An arginine, projecting from a helix with a charged tip and a long stem to pack against, marks this site on a bacterial GNAT family protein. The binder is a nanobody that reaches across the helix to the neighbouring loops. Each effect described rests on how a model judges a predicted interface, so structures and outcomes alike are computed, not measured.

Target sequence: MQRPVPISLTGRSIRLDPLQQGDVPALADTVRDGRLWENPYAMTPPPEAMESFVARRLQAVADGSWVAFTVRRLADDKVVGLTNYLTIEPENRRAHIGGTWYAASAQGTVVNPEAKWLLLRHAFDDLDLLGVELRAHVLNTRSRAAIEKLGAKLDGILRQNLILPSGAVRDTAVYSILAAEWPGIRAGLEARLDRDDAHPSV

Starting nanobody: EVQLVESGGGLVQPGGSLRLSCAASDYLDRIDAVGWYRQAPGKGREFVAAIDRRGNTFYADSVKGRFTISRDNSKNTVYLQMNSLRAEDTAVYYCAAEFYSEIYLIYWGQGTQVTVSS

Computed backbone of the complex, before any changes:
Amino acid sequence: MQRPVPISLTGRSIRLDPLQQGDVPALADTVRDGRLWENPYAMTPPPEAMESFVARRLQAVADGSWVAFTVRRLADDKVVGLTNYLTIEPENRRAHIGGTWYAASAQGTVVNPEAKWLLLRHAFDDLDLLGVELRAHVLNTRSRAAIEKLGAKLDGILRQNLILPSGAVRDTAVYSILAAEWPGIRAGLEARLDRDDAHPSV
Amino acid sequence: EVQLVESGGGLVQPGGSLRLSCAASDYLDRIDAVGWYRQAPGKGREFVAAIDRRGNTFYADSVKGRFTISRDNSKNTVYLQMNSLRAEDTAVYYCAAEFYSEIYLIYWGQGTQVTVSS
Repeated sequence: MQRPVPISLTGRSIRLDPLQQGDVPALADTVRDGRLWENPYAMTPPPEAMESFVARRLQAVADGSWVAFTVRRLADDKVVGLTNYLTIEPENRRAHIGGTWYAASAQGTVVNPEAKWLLLRHAFDDLDLLGVELRAHVLNTRSRAAIEKLGAKLDGILRQNLILPSGAVRDTAVYSILAAEWPGIRAGLEARLDRDDAHPSV
Repeated sequence: EVQLVESGGGLVQPGGSLRLSCAASDYLDRIDAVGWYRQAPGKGREFVAAIDRRGNTFYADSVKGRFTISRDNSKNTVYLQMNSLRAEDTAVYYCAAEFYSEIYLIYWGQGTQVTVSS
């Protein structure tokens, strides 16, 4: 099994590029589109914390803990989001896709399905991973529905596994996609992307 | 909820030094990173320095070599040693506790004024 390393992944309408410190201004603008940091369930820094956030993320990449990508929309060459591999376990051939956020104007478009297609294709076809995890707060029904729509299966609920900084105790839903399931999931994603190309969101 | 109390601000001449302190109401080991930000009049709040749970330090380019961030876990306190102060360092300095494991949260202190003038 090969360790995930930061390389660009190019799709039909987006490109995932390795995160760089120079991305700070673009990512600060990205989070202003929809005031993304105001969502209490998101891993999104405010613009003023973006410089520190990127520096810390790049330290985690250098330590081998993360592979971080900007999401760039090709039509206008604009950074519209961030997504990552995290919790990388080369010995178990597993990784977690997460820490993902998009500008509000990019939500509900082909951007997220295509980003997932790129990350899953790379994970299974290039890196030979056995499984990929996706997680959500149990009460985050929107995120859970999106994960289930990919064809991911619920592995379980981690009961009371987090105490939030507010003091609130929460549960975490853990989903996975297995290498044996990827061919069917790939076909479904590609069909979805083909339909979205033929009928752009209006 | 984490409460943060800054101290150590004041008036200082150019070339002088100050040490800011940030006392946290919770153990520093529970906070993913503690940082200092500053806001000059009429400007947005900008990053100055941060120290994470593992002891890694991060600095804005404008303060590298002049400012040093450190932590004392036994006192639940983070320090910002500011040397070779310049007029452009004049600002309200805010301590911030950042959490980013599952969600991103940032708690701010009330701020302490640093004024660098002749």

Numbering is sequential along each chain, not by an antibody scheme. The arginine is the target's Arg56, which initially pairs with the binder's Glu98 and hydrogen bonds to its Tyr100 and Tyr104. Every mutation is made in the binder and compared with the running best.

## Trial 1: Leucine at 103

With I103L, in CDR3, computed binding goes down. Isoleucine packs against the target's Tyr41 and Leu164; leucine keeps both and adds Pro40 and Ala42. The contacts do not explain the decline, though this loop may prefer a side chain that branches near the backbone.

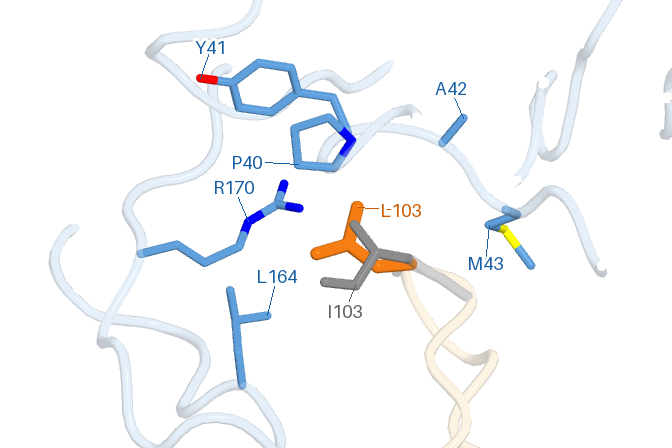
I103L near target Pro40, Tyr41, Ala42 and Leu164, with the old side chain gray, the new one orange and target residues blue. Each close-up shows one of several predicted models, with close polar atoms joined by dashes; the text follows the consensus of the predictions, so the two can differ.

## Trial 2: Valine at 104

Y104V is predicted to be severely damaging, and the model cannot place the binder reliably. This CDR3 tyrosine lies along the target's loop from Met43 to Pro46, touches Phe53 and bonds to Ala42 backbone to backbone. Valine is probably too short to cover that surface.

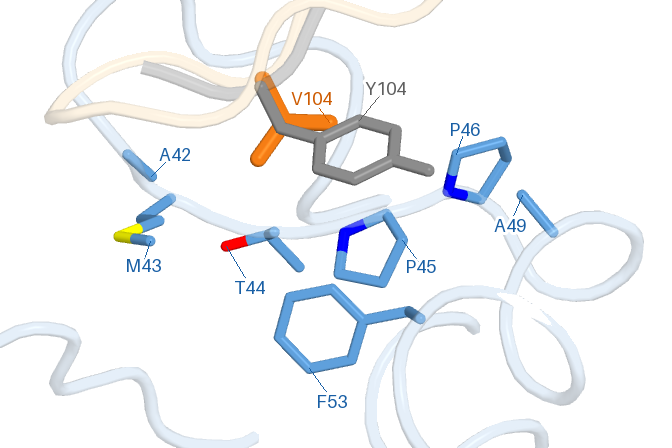
Y104V with target Ala42 through Pro46, Ala49 and Phe53.

## Trial 3: Positions 102 and 103

Together, E102G and I103V are predicted to stabilize the complex, and both enter the running best. Glu102 packs on the target's Leu162 and Arg170 and forms a salt bridge with the latter; glycine instead hydrogen bonds to Arg170 through its backbone. Valine leaves the target's Tyr41 and rests on Leu164 and Pro165. The salt bridge is evidently dispensable, but neither mutation can be credited alone.

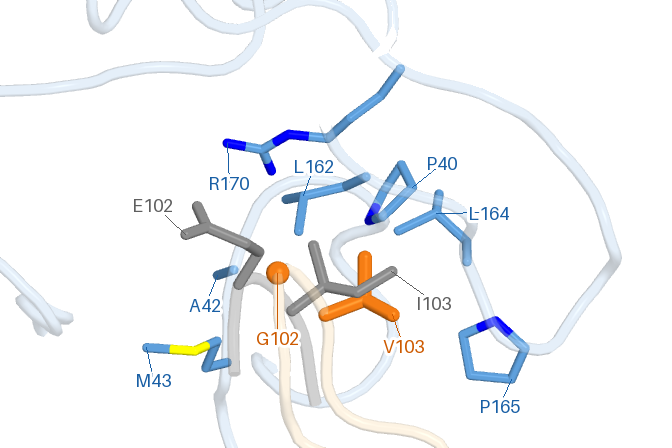
E102G and I103V near target Leu162, Leu164, Pro165 and Arg170.

## Trial 4: Proline at 105

The predicted effect of L105P is negative. Either residue packs on the target's Pro165, but the binder's Gly102 loses its bond to target Arg170, suggesting that proline's constrained backbone reshapes CDR3. A new salt bridge from binder Arg45 to target Glu48 does not compensate.

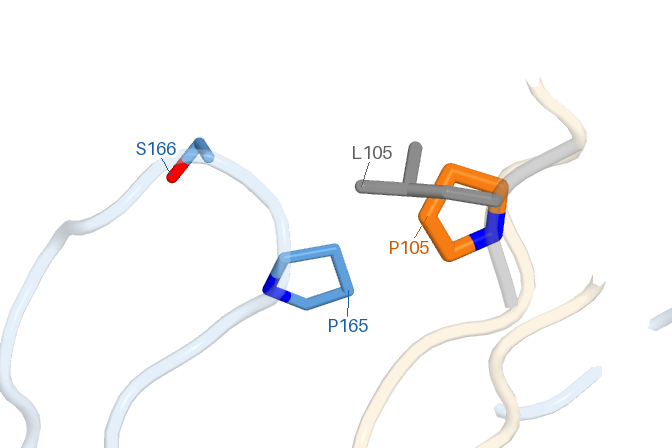
L105P beside target Pro165 and Ser166.

## Trial 5: Tyrosine at 56

N56Y, in CDR2, is predicted to be advantageous and is carried forward. Asparagine only grazes the target's Gln59, whereas tyrosine packs against Gln59 and Asp63 and hydrogen bonds to the aspartate. A long ring with a polar tip seems well suited to this end of the helix.

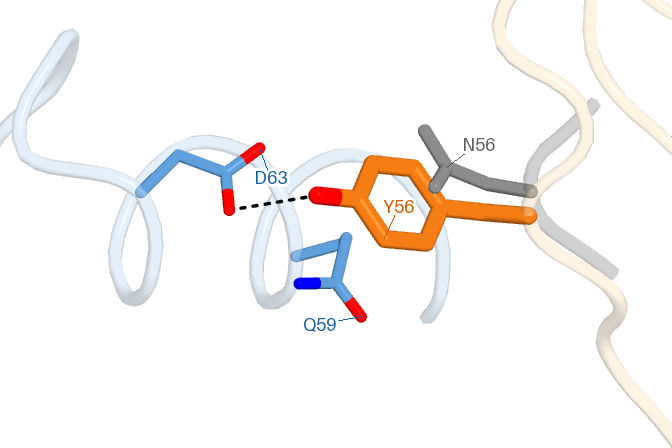
N56Y with target Gln59 and Asp63.

## Trial 6: Proline at 50

Computed binding falls sharply with A50P, leaving no dependable model of the complex. Ala50, in CDR2, scarcely meets the target's Ser52, so lost contact explains little. Proline, lacking a backbone NH, may disturb the binder's own strand.

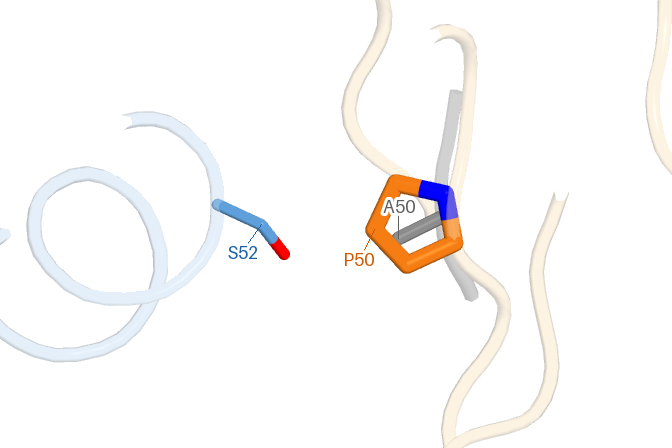
A50P near target Ser52.

## Trial 7: Lysine at 100

Y100K is predicted to be very harmful, with no convincing bound arrangement. The CDR3 tyrosine both packs on and hydrogen bonds to the target's Arg56. Lysine removes the ring and would bring a positive charge toward the arginine, a plausible source of repulsion.

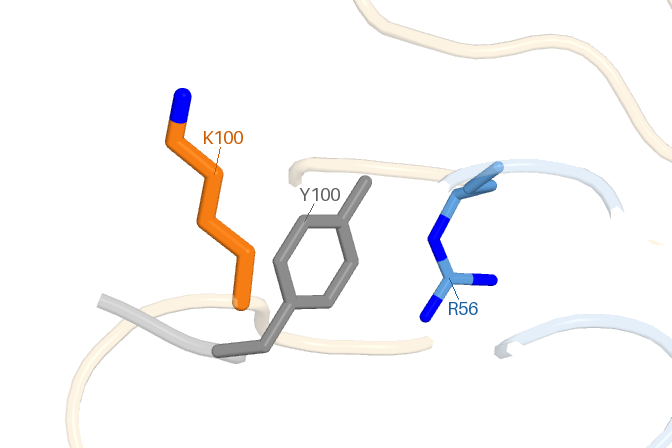
Y100K beside target Arg56.

## Trial 8: Tryptophan at 104

Y104W is predicted to destabilize the complex greatly. Tryptophan retains the backbone bond to the target's Ala42 and the packing on Met43, Thr44, Pro45 and Phe53, but gives up Pro46, Ala49 and the hydrogen bond to Arg56. Being aromatic is apparently not enough: the site seems to fit tyrosine's particular shape.

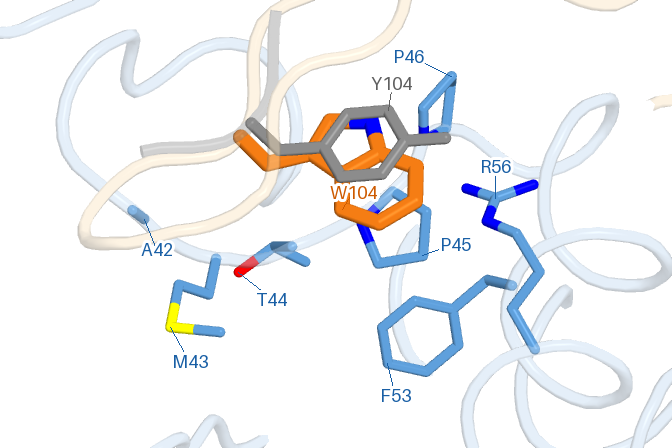
Y104W with target Ala42 through Pro46, Phe53 and Arg56.

## Trial 9: Glutamine at 58

For F58Q, in CDR2, the predicted effect is strongly negative. Phenylalanine covers the target's Ala55, Arg56 and Gln59. Glutamine keeps only Ala55 of these and turns to Glu51, hydrogen bonding to its backbone. The binder's Tyr56 also parts from target Asp63, and its Tyr100 no longer bonds to target Arg56, so the ring may steady the wider contact with the helix.

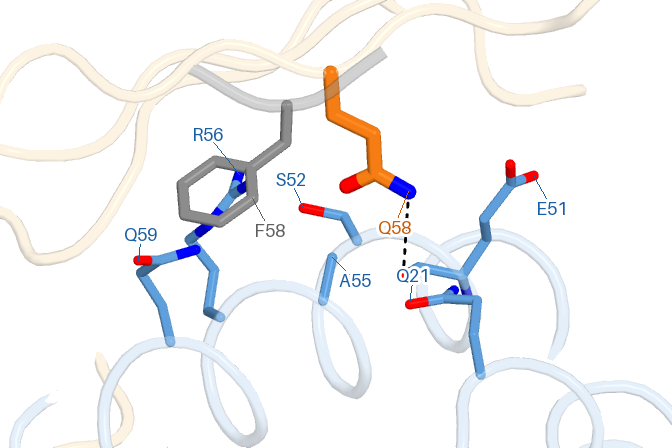
F58Q with target Glu51, Ala55, Arg56 and Gln59.

## Trial 10: Phenylalanine at 107

Y107F lowers computed binding. The CDR3 tyrosine only brushes the target's Pro165 and Ser166, and phenylalanine packs more clearly on Pro165. Elsewhere, however, the binder's Tyr104 loses target Phe53 and its bond to Arg56. Removing the hydroxyl may shift the loop, though the cause is uncertain.

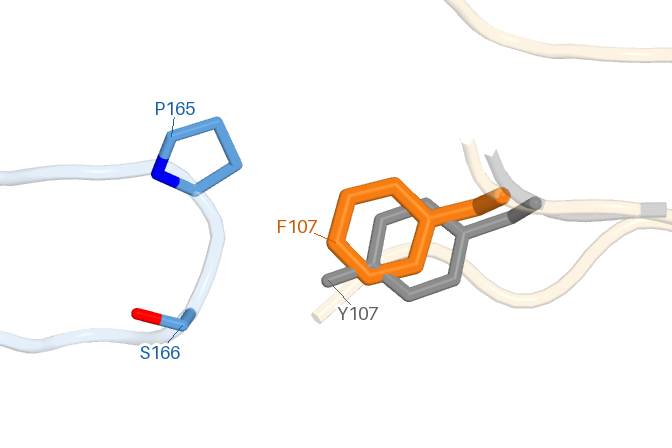
Y107F beside target Pro165 and Ser166.

## Trial 11: Asparagine at 104

Y104N is predicted to be highly damaging, and the binder's placement becomes uncertain. Asparagine can hydrogen bond but lacks the broad face that tyrosine lays along the target's Met43 to Pro46. Taken with valine and tryptophan, this suggests that size and shape both matter.

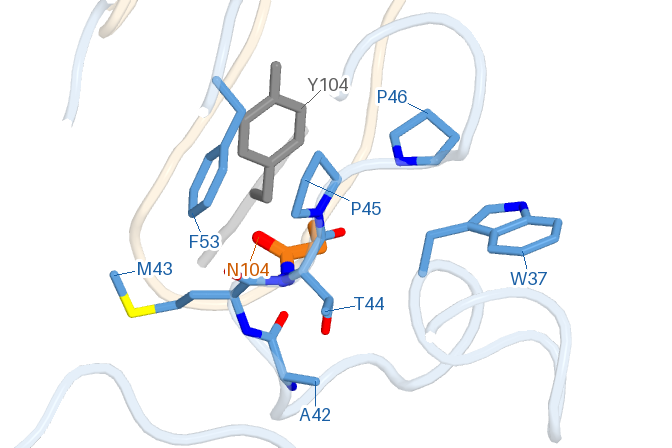
Y104N with target Trp37, Ala42 through Pro46 and Phe53.

## Trial 12: Positions 34 and 102

When V34I and G102D are combined, computed binding drops steeply. Position 34, in CDR1, has no lasting target contact either way. Aspartate packs on the target's Leu162 but loses glycine's bond to Arg170 and forms no salt bridge in its place. The binder's Val103 also moves from target Leu164 to Tyr41. A distorted CDR3 is plausible, but an internal effect of Ile34 cannot be excluded.

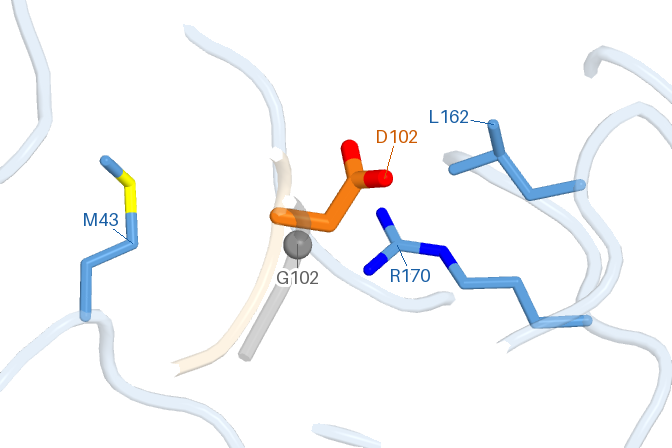
G102D with target Met43, Leu162 and Arg170.

## Trial 13: Positions 58 and 98

The pair F58V and E98D is predicted to be very harmful, and no trustworthy complex emerges. Both original residues engage the target's Arg56, Phe58 by packing and Glu98 by a salt bridge. The shorter replacements may fall out of reach, though their separate shares are unknown.

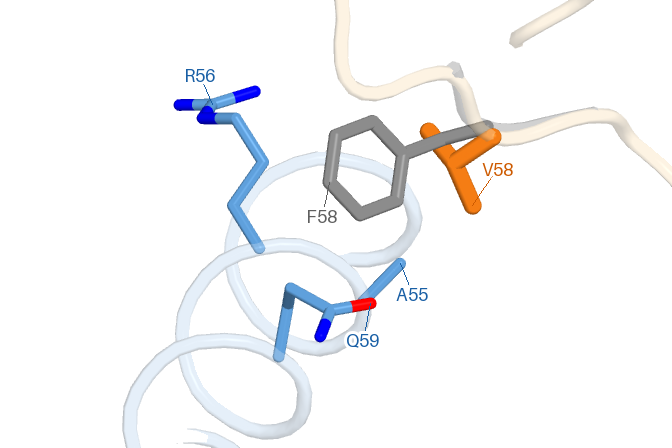
F58V, laid onto the earlier design's pose, with target Ala55, Arg56 and Gln59.

## Trial 14: Isoleucine at 101

S101I is predicted to be helpful and joins the running best. Serine hardly reaches the target's Met43 and Leu164; isoleucine packs on Leu164, which the binder's Val103 leaves for target Pro40. The binder's Tyr100 gains target Met43 and Phe53. This nonpolar packing appears to outweigh the lost hydrogen bonds from Gly102 to target Arg170 and from Tyr104 to target Arg56.

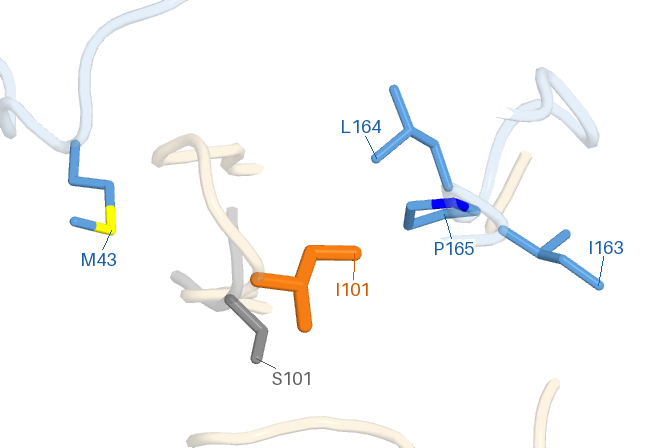
S101I with target Met43, Ile163, Leu164 and Pro165.

## Trial 15: Positions 30 and 56

R30G with Y56S has a negative predicted effect. Arg30, in CDR1, only skims the target's Ile163 to Pro165, while the binder's Tyr56 packs on target Gln59 and bonds to Asp63. Neither replacement holds a contact. Losing the tyrosine is the likelier cause, given trial 5, but the mutations are not separated here.

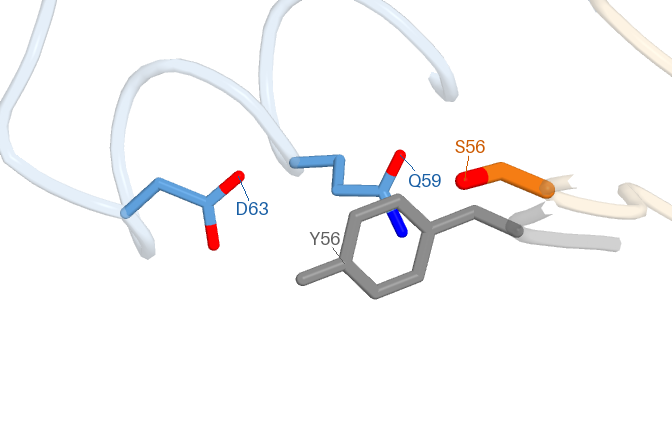
Y56S with target Gln59 and Asp63.

## Trial 16: Serine at 53

R53S is predicted to be tolerated, with essentially no change, and the running best keeps arginine. Neither residue at this CDR2 position stays in touch with the target. The binder's Val103 loses target Pro40 and Arg170, so those contacts seem to matter little.

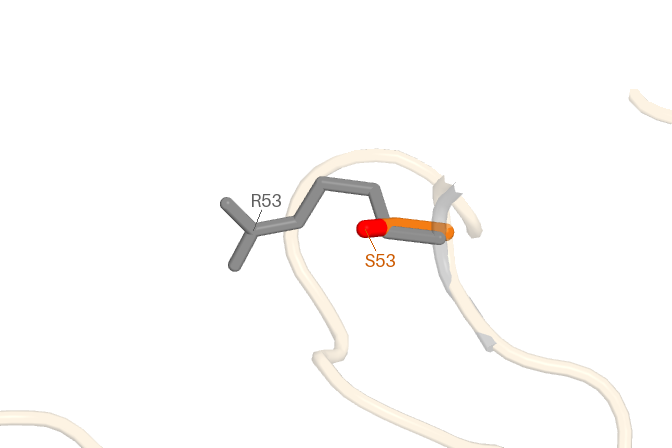
R53S, with no target residue close enough to be drawn.

## Trial 17: Positions 99 and 101

F99M and I101E together send computed binding far down. Phe99 packs on the target's Pro165 and Ile101 on Leu164. Methionine makes no consistent contact, and glutamate merely approaches target Leu162 and Arg170. Uncovering this nonpolar patch and placing a charge beside it may both contribute.

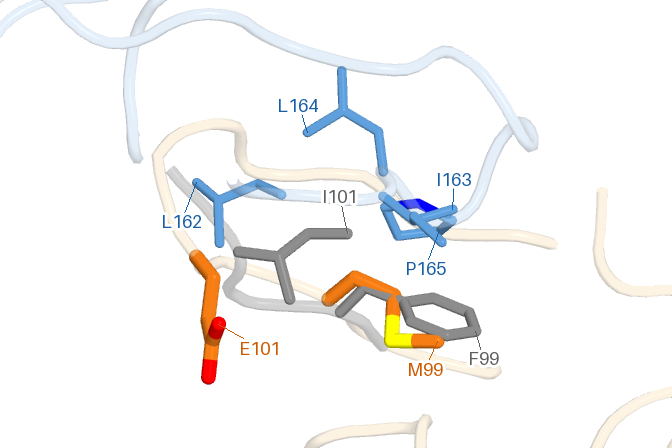
F99M and I101E with target Leu162 through Pro165.

## The resulting design

The overall best comes from trial 14 and carries N56Y, S101I, E102G and I103V. Its interface is modelled with confidence, and its predicted binding is far better than that of the starting nanobody.

Final nanobody: EVQLVESGGGLVQPGGSLRLSCAASDYLDRIDAVGWYRQAPGKGREFVAAIDRRGYTFYADSVKGRFTISRDNSKNTVYLQMNSLRAEDTAVYYCAAEFYIGVYLIYWGQGTQVTVSS

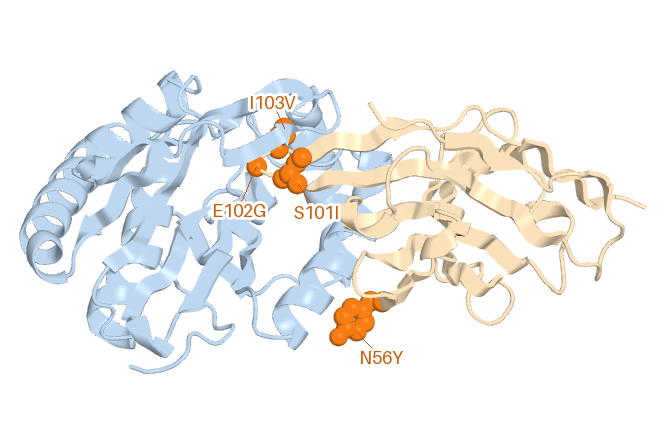
The whole final complex, with the target pale blue, the binder pale orange and side chains that differ from the start as orange spheres.

## What the target asks of a binder

Along the target's helix, the predictions favor the binder's Phe58 lying over Arg56, with Glu98 kept as that arginine's salt-bridge partner. At the helix's end they favor a binder tyrosine at 56, reaching target Gln59 and Asp63.

The target's Ala42 to Pro46 loop is best served by tyrosine at 104, with the binder's Tyr100 covering nearby Met43 and Phe53. Target Leu164 and Pro165 call for nonpolar partners, supplied by Ile101, Phe99 and Leu105, with tyrosine preferred to phenylalanine at 107. Between them, the compact pair Gly102 and Val103 is favored, and no salt bridge to target Arg170 appears necessary.

The predictions argue against proline at binder positions 50 and 105, lysine at 100, leucine at 103, glutamine at 58 and every replacement tried at 104. Acidic residues at 101 and 102 are also suspect, although they are judged only in combination with other mutations.